# Shaping a minibinder against a SnoaL-like protein

The target was a SnoaL-like domain-containing protein from Pseudomonadota.

Target sequence: MTARKVIENYWRIECTRNVDDIMECYADDAEMVVPGMGRLSGKNEIRRFYQDSVDRFPKLSVDIVGAVEDGDQGAFEWQSLFHDHKDRPFPLEGVNVVRVGNDKLQSVHVYFDPAELG

Starting binder: LRLSSSSRRARRIMRKIRRYQREELKIYRKIKRAAKKKGYSDEEADRIYPRLMYLAFILGEGPLALLQ

All structures and binding outcomes here were computed, and none was measured in an assay.

## The first helix and its surroundings

The first candidate changed binder Arg9 to Tyr and Tyr49 to Leu. Arg9, in the first helix, had rested on target Ala67 and Val68, and Tyr49, in the second, on target Gly36. The pair made predicted binding weaker. No reliable pose emerged, and neither mutation could be singled out.

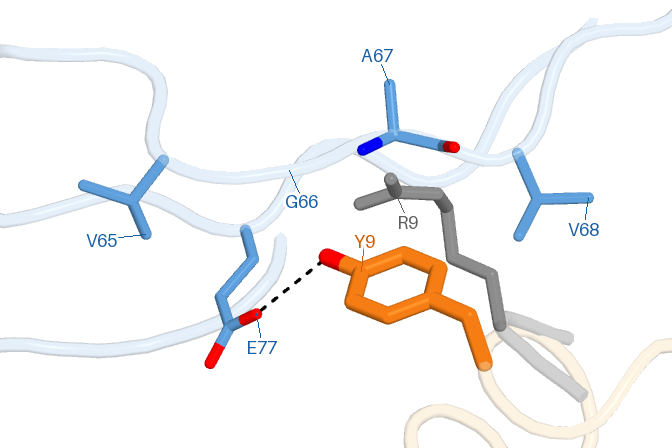
Arg9 to Tyr near target Ala67, Val68 and Glu77, with the old side chain gray, the new one orange and target residues blue. Here and below, any dashes link polar atoms that lie close in one sampled model; some don't hold up in repeat predictions, and the text doesn't count them.

Next came Leu1 to Met, at a loop position without steady target contact, and Glu24 to Met. Glu24, in the first helix, had touched target Pro35 and Pro114 and hydrogen-bonded to the Gly36 backbone. Predicted affinity stayed about level with the parent, the best design so far. The pose shifted: Met24 lost the hydrogen bond but reached target Tyr111 and Phe112, while binder Arg19 and Tyr20 bonded with target Asp113 and Glu93, respectively, perhaps in compensation.

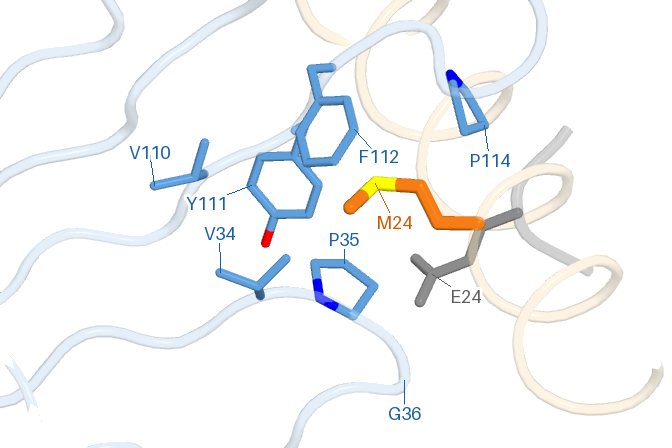
Glu24 to Met among target Pro35, Gly36, Tyr111, Phe112 and Pro114.

Glu23 to Asn removed a negative charge that had sat against target Asp113. The candidate was predicted to grip about as firmly as the parent. Asn23 hydrogen-bonded to Asp113, an apparently kinder pairing, so the original repulsion may have cost little.

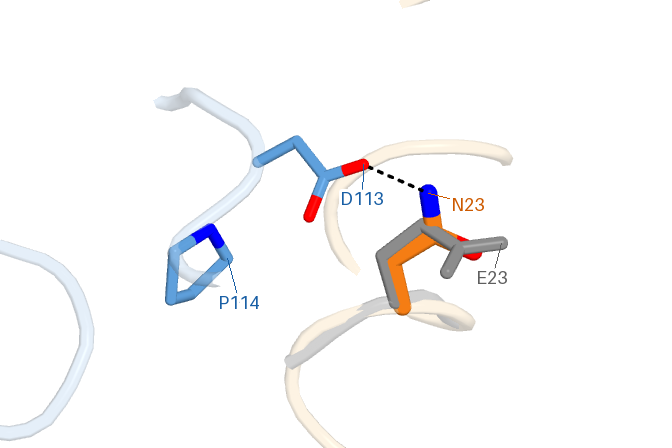
Glu23 to Asn beside target Asp113 and Pro114.

Ser4 to Asn altered a residue in the binder's opening loop that had no lasting partner on the target. It made computed binding essentially no different, and Asn4 found no partner either.

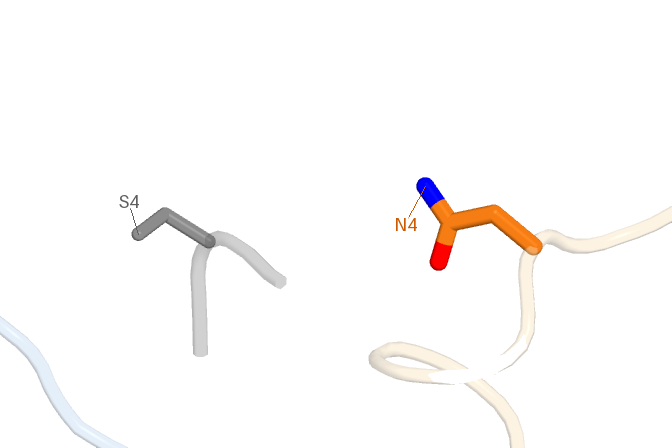
Ser4 to Asn, with the old binder laid onto the new pose and no target residue near enough to draw.

Ile27 to Val shortened a first-helix side chain that had only grazed target Pro114 and Ala115. This left modelled affinity about unchanged, and the starting design remained the parent. Val27 settled against Pro114, suggesting that either branched hydrophobic residue suited this edge.

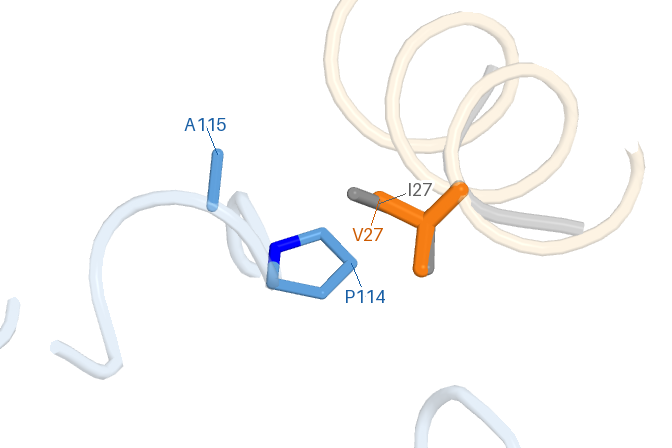
Ile27 to Val beside target Pro114 and Ala115.

## The target's Asp52 helix and the stretch around Phe112

Tyr54 to Arg replaced a second-helix ring that had leaned on target Met37 and Asp52 and hydrogen-bonded to the latter. The candidate was predicted to hold the target more firmly and became the parent. Arg54 left Met37, formed a salt bridge with Asp52 and lay against target Arg48. The new charge pair probably outweighed the repulsion between the arginines.

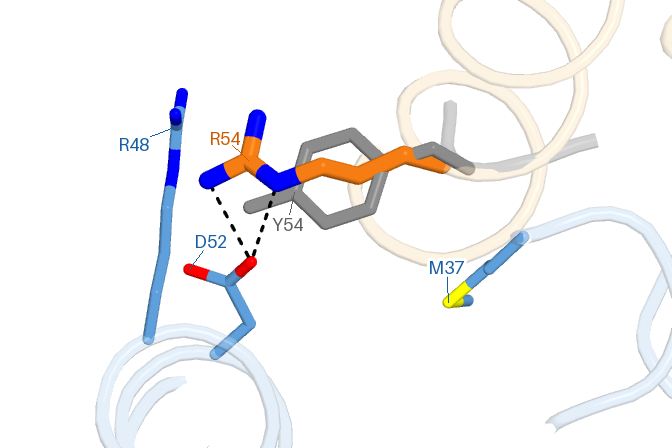
Tyr54 to Arg among target Met37, Arg48 and Asp52.

Leu1 to Phe, at the unengaged terminus, came with Tyr20 to Gly, which removed a first-helix ring from target Gly94, Tyr111, Phe112 and Asp113. Together they made predicted binding about the same and were not kept. Gly20 merely brushed Phe112, and Phe1 made no steady contact. Binder Lys16 and Arg19, however, gained salt bridges to target Glu93 and Asp113, respectively, which may have offset the lost packing.

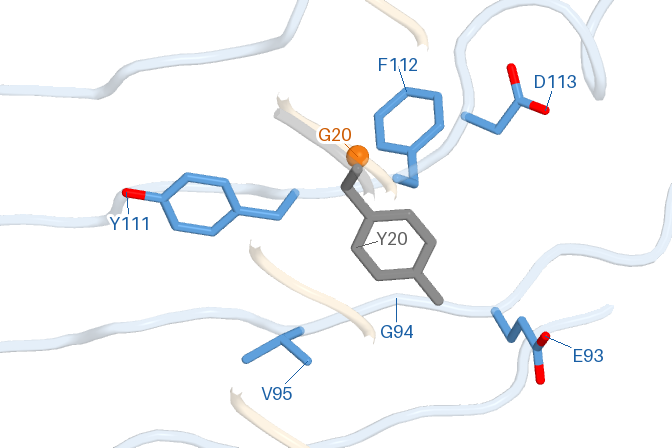
Tyr20 to Gly facing target Gly94, Tyr111, Phe112 and Asp113.

Another candidate returned Arg54 to Tyr and changed Leu67 to Ala. Arg54 had paired with target Asp52, while Leu67, in the binder's tail, had no stable contact. Computed affinity fell. Tyr54 regained its old contacts with target Met37 and Asp52, and Ala67 stayed unengaged. Given the earlier single mutation, losing the arginine was the likelier cause.

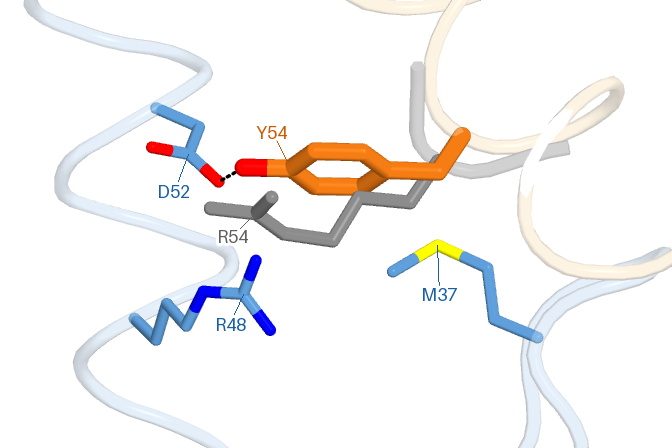
Arg54 to Tyr among target Met37, Arg48 and Asp52.

## The Pro35 loop and the middle of the interface

Glu24 to Leu put a hydrocarbon where the carboxylate had bonded to the target's Gly36 backbone, beside Pro35 and Pro114. This binder was predicted to grip far less firmly than the parent. It had no dependable pose. Leucine could not supply that hydrogen bond, and perhaps could not support the rearrangement seen with the more flexible methionine.

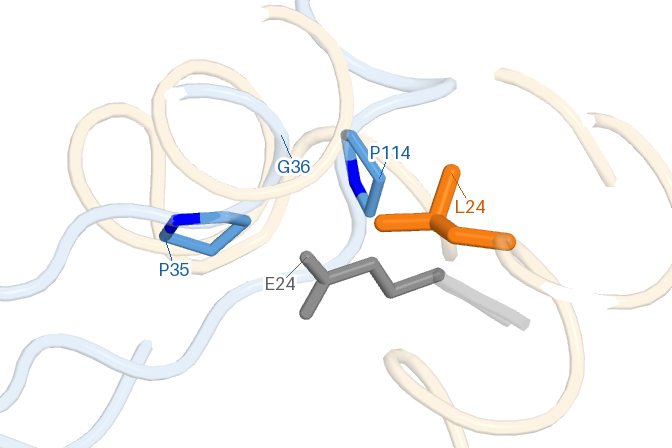
Glu24 to Leu, laid onto the earlier design's pose, near target Pro35, Gly36 and Pro114.

Glu23 to Trp was paired with Ile58 to Glu. Glu23 had lain against target Asp113, and Ile58, in the second helix, against target Asp52. The mutations made modelled binding weaker, and the pose was uncertain. A new acid beside Asp52 could have been repelled, although the bulky tryptophan might equally have been responsible.

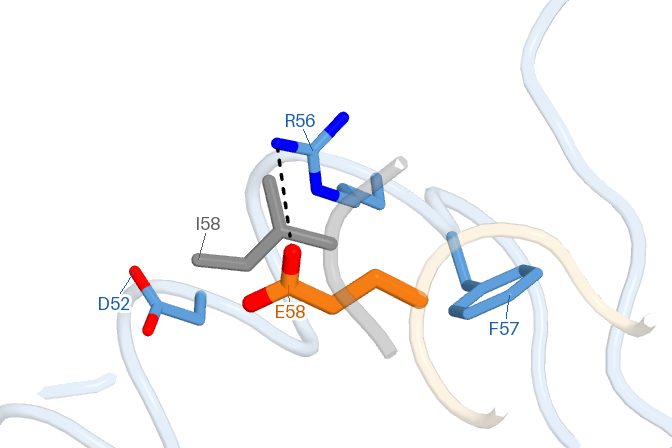
Ile58 to Glu near target Asp52, Arg56 and Phe57.

Glu24 to Arg reversed the charge of the residue that met target Pro35, Gly36 and Pro114. It lowered predicted affinity. Arg24 still touched Pro35 and Gly36, but moved its hydrogen bond to the Pro35 backbone and lost Pro114. Glutamate apparently spanned the two target loops better.

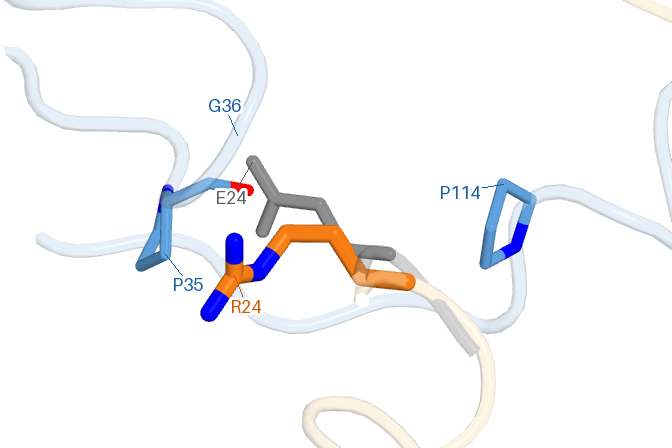
Glu24 to Arg beside target Pro35, Gly36 and Pro114.

Ile17 to Tyr and Phe57 to Leu changed one hydrophobic residue on each helix. Ile17 had sat on target Val95 and Tyr111. Binder Phe57 had nestled among target Met37, Asp52, Ser53, Phe57 and Leu117, with a backbone hydrogen bond to Arg56. The expected grip was far looser, and no trustworthy pose remained. Tyrosine may have crowded the target's strands, or leucine underfilled the ring's site.

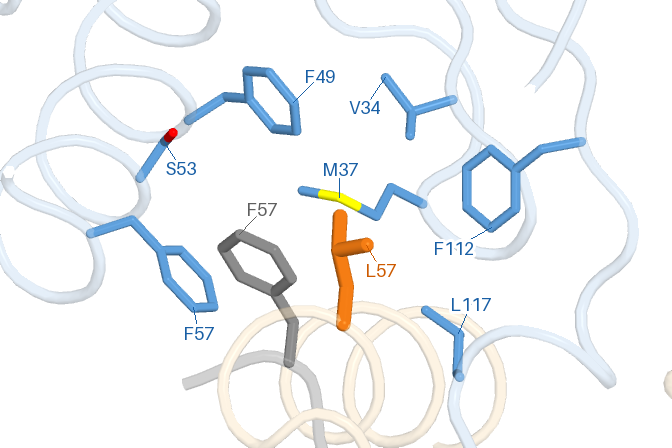
Binder Phe57 to Leu among target Met37, Phe49, Ser53, Phe57 and Leu117.

Ile17 to Trp and Glu24 to Trp placed large rings at the positions facing target Val95 and Tyr111 and the Pro35 loop. They made predicted binding far weaker. The binder could not be placed with confidence. Excess bulk at either site was a plausible cause, as was losing the Glu24 hydrogen bond.

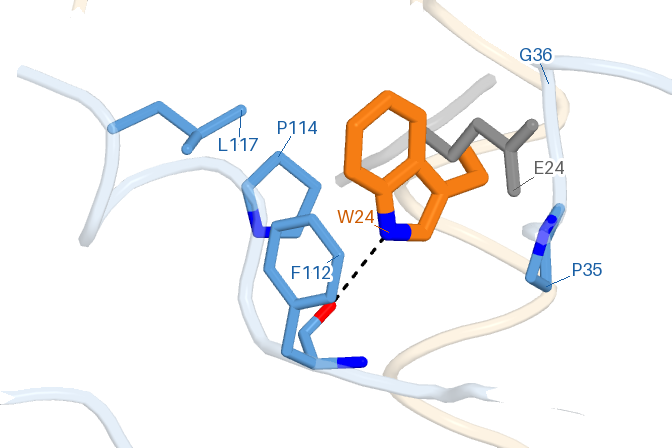
Glu24 to Trp near target Pro35, Gly36, Phe112 and Pro114.

## The binder's periphery and the Val68 strand

Leu1 to Phe returned alongside Ala65 to Glu, both in terminal loops without persistent target contact. The pair raised computed affinity and was carried forward. Neither new residue engaged the target steadily, so the contacts did not explain the gain.

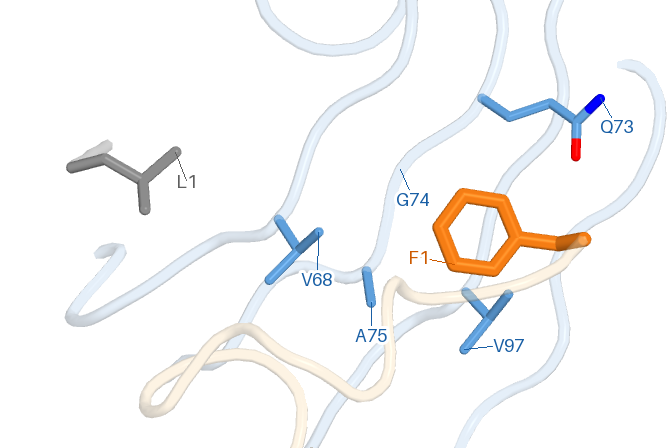
Leu1 to Phe near target Val68, Ala75 and Val97, with the old binder laid onto the new pose.

Lys36 to Leu in the first helix and Leu59 to Ser in the second also changed residues with no regular target partner. The candidate was predicted to grip more firmly and became the parent. Neither position gained a contact. An effect on the binder's own fold was possible, but only a guess.

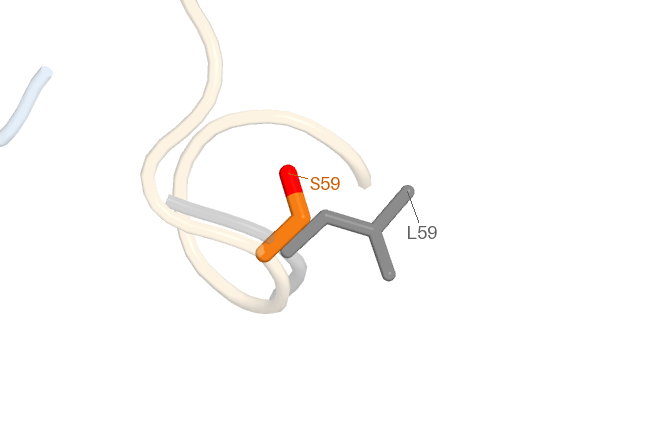
Leu59 to Ser, with no target residue near enough to draw.

Gly62 to Pro altered the loop after the second helix, where the glycine had no hold on the target. It made modelled binding stronger and was kept. Pro62 made no steady contact either, but proline restricts the backbone and may have steadied the loop.

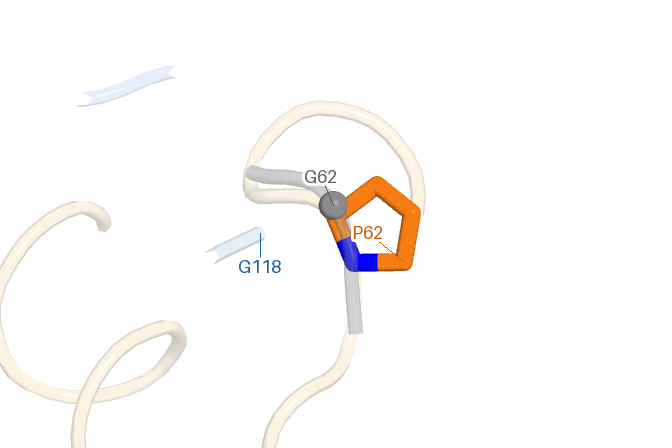
Gly62 to Pro near target Gly118.

Arg9 to Glu reversed the charge lying over target Ala67 and Val68. Predicted affinity was about unchanged, so the parent stayed. Glu9 kept Val68 and hydrogen-bonded to the Ala67 backbone, but came close to the like charge of target Glu77. Binder Lys16 gained a salt bridge to target Glu93, while it and Ile13 lost some packing. These effects probably cancelled.

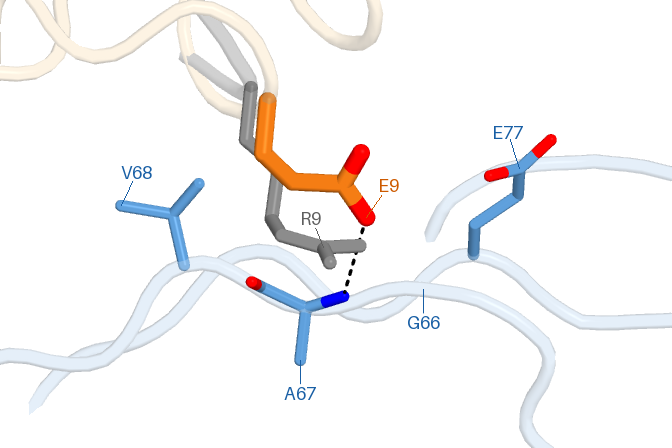
Arg9 to Glu beside target Ala67, Val68 and Glu77.

Leu3 to Pro changed an opening-loop residue that lacked a steady contact. The result was a binder expected to hold far less firmly. Pro3 remained unengaged, but binder Ile13 lost its packing against target Glu77, and Lys16 against target Val95. That hinted at a disturbed first helix, though the losses were small for so large a drop.

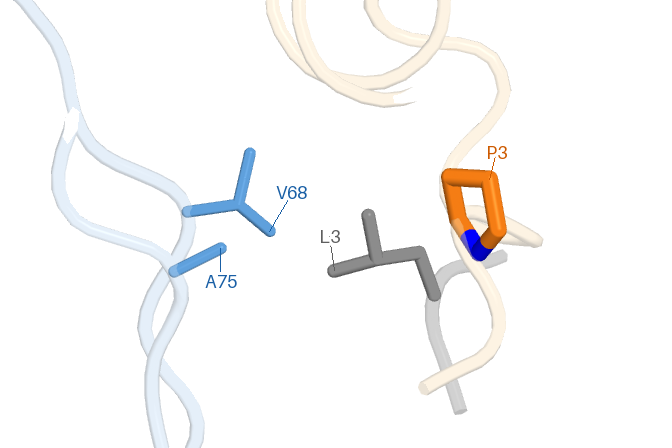
Leu3 to Pro near target Val68 and Ala75.

Leu3 to Pro was then combined with Lys30 to Gln, at a first-helix position likewise without a stable partner. The pair left predicted binding about the same as the parent's and was not kept. Neither new residue held the target, and the contacts did not explain why proline was tolerated here. It evidently did not always disrupt the interface.

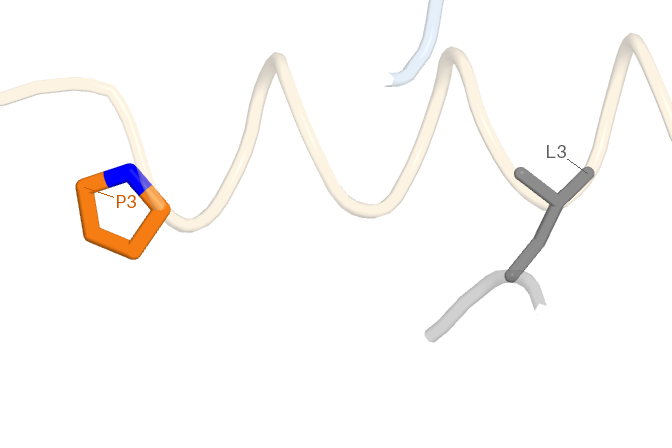
Leu3 to Pro, with the old binder laid onto the new pose and no target residue close enough to show.

## The whole interface

The best design carried Leu1 to Phe, Lys36 to Leu, Tyr54 to Arg, Leu59 to Ser, Gly62 to Pro and Ala65 to Glu. Its predicted binding was far better than the starting design's, with moderate confidence in the modelled interface.

Final binder: FRLSSSSRRARRIMRKIRRYQREELKIYRKIKRAALKKGYSDEEADRIYPRLMRLAFISGEPPLELLQ

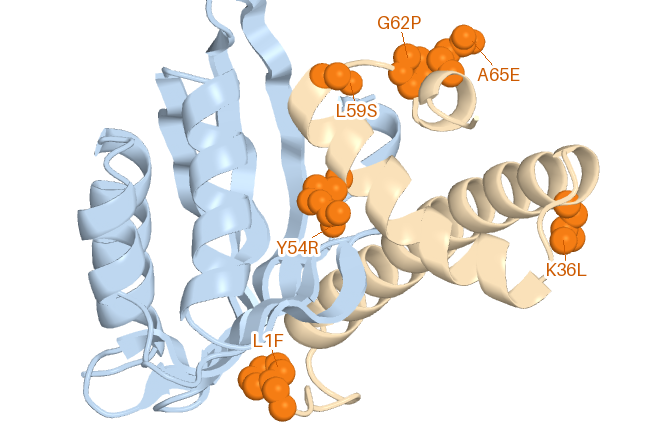
The final complex, with the target pale blue, the binder pale orange and side chains that differ from the start as orange spheres.

The predictions favored a first helix that laid hydrophobic Ile13 and Ile17 across the target's strands around Val68, Val95 and Tyr111, with positive Arg12 and Lys16 paired to target Glu77. Of these, only Ile17 was varied, and never alone. Binder Glu24 suited the target's Pro35 loop, and methionine, with a shifted pose, was the only tolerated substitute tried. Binder positions 9, 20, 23 and 27 each accepted at least one replacement.

On the second helix, the predictions favored keeping aromatic Phe57 and nonpolar Ile58, and preferred arginine to tyrosine at position 54, near target Asp52, although its salt bridge was absent from the final model. Further gains, including Pro62, came from positions without steady target contact. The predictions argued against leucine or arginine at binder position 24, and against Leu3 to Pro on its own. Large aromatics at positions 17 and 24, a smaller residue at 57 and an acid at 58 also looked risky, though each was seen only alongside another mutation.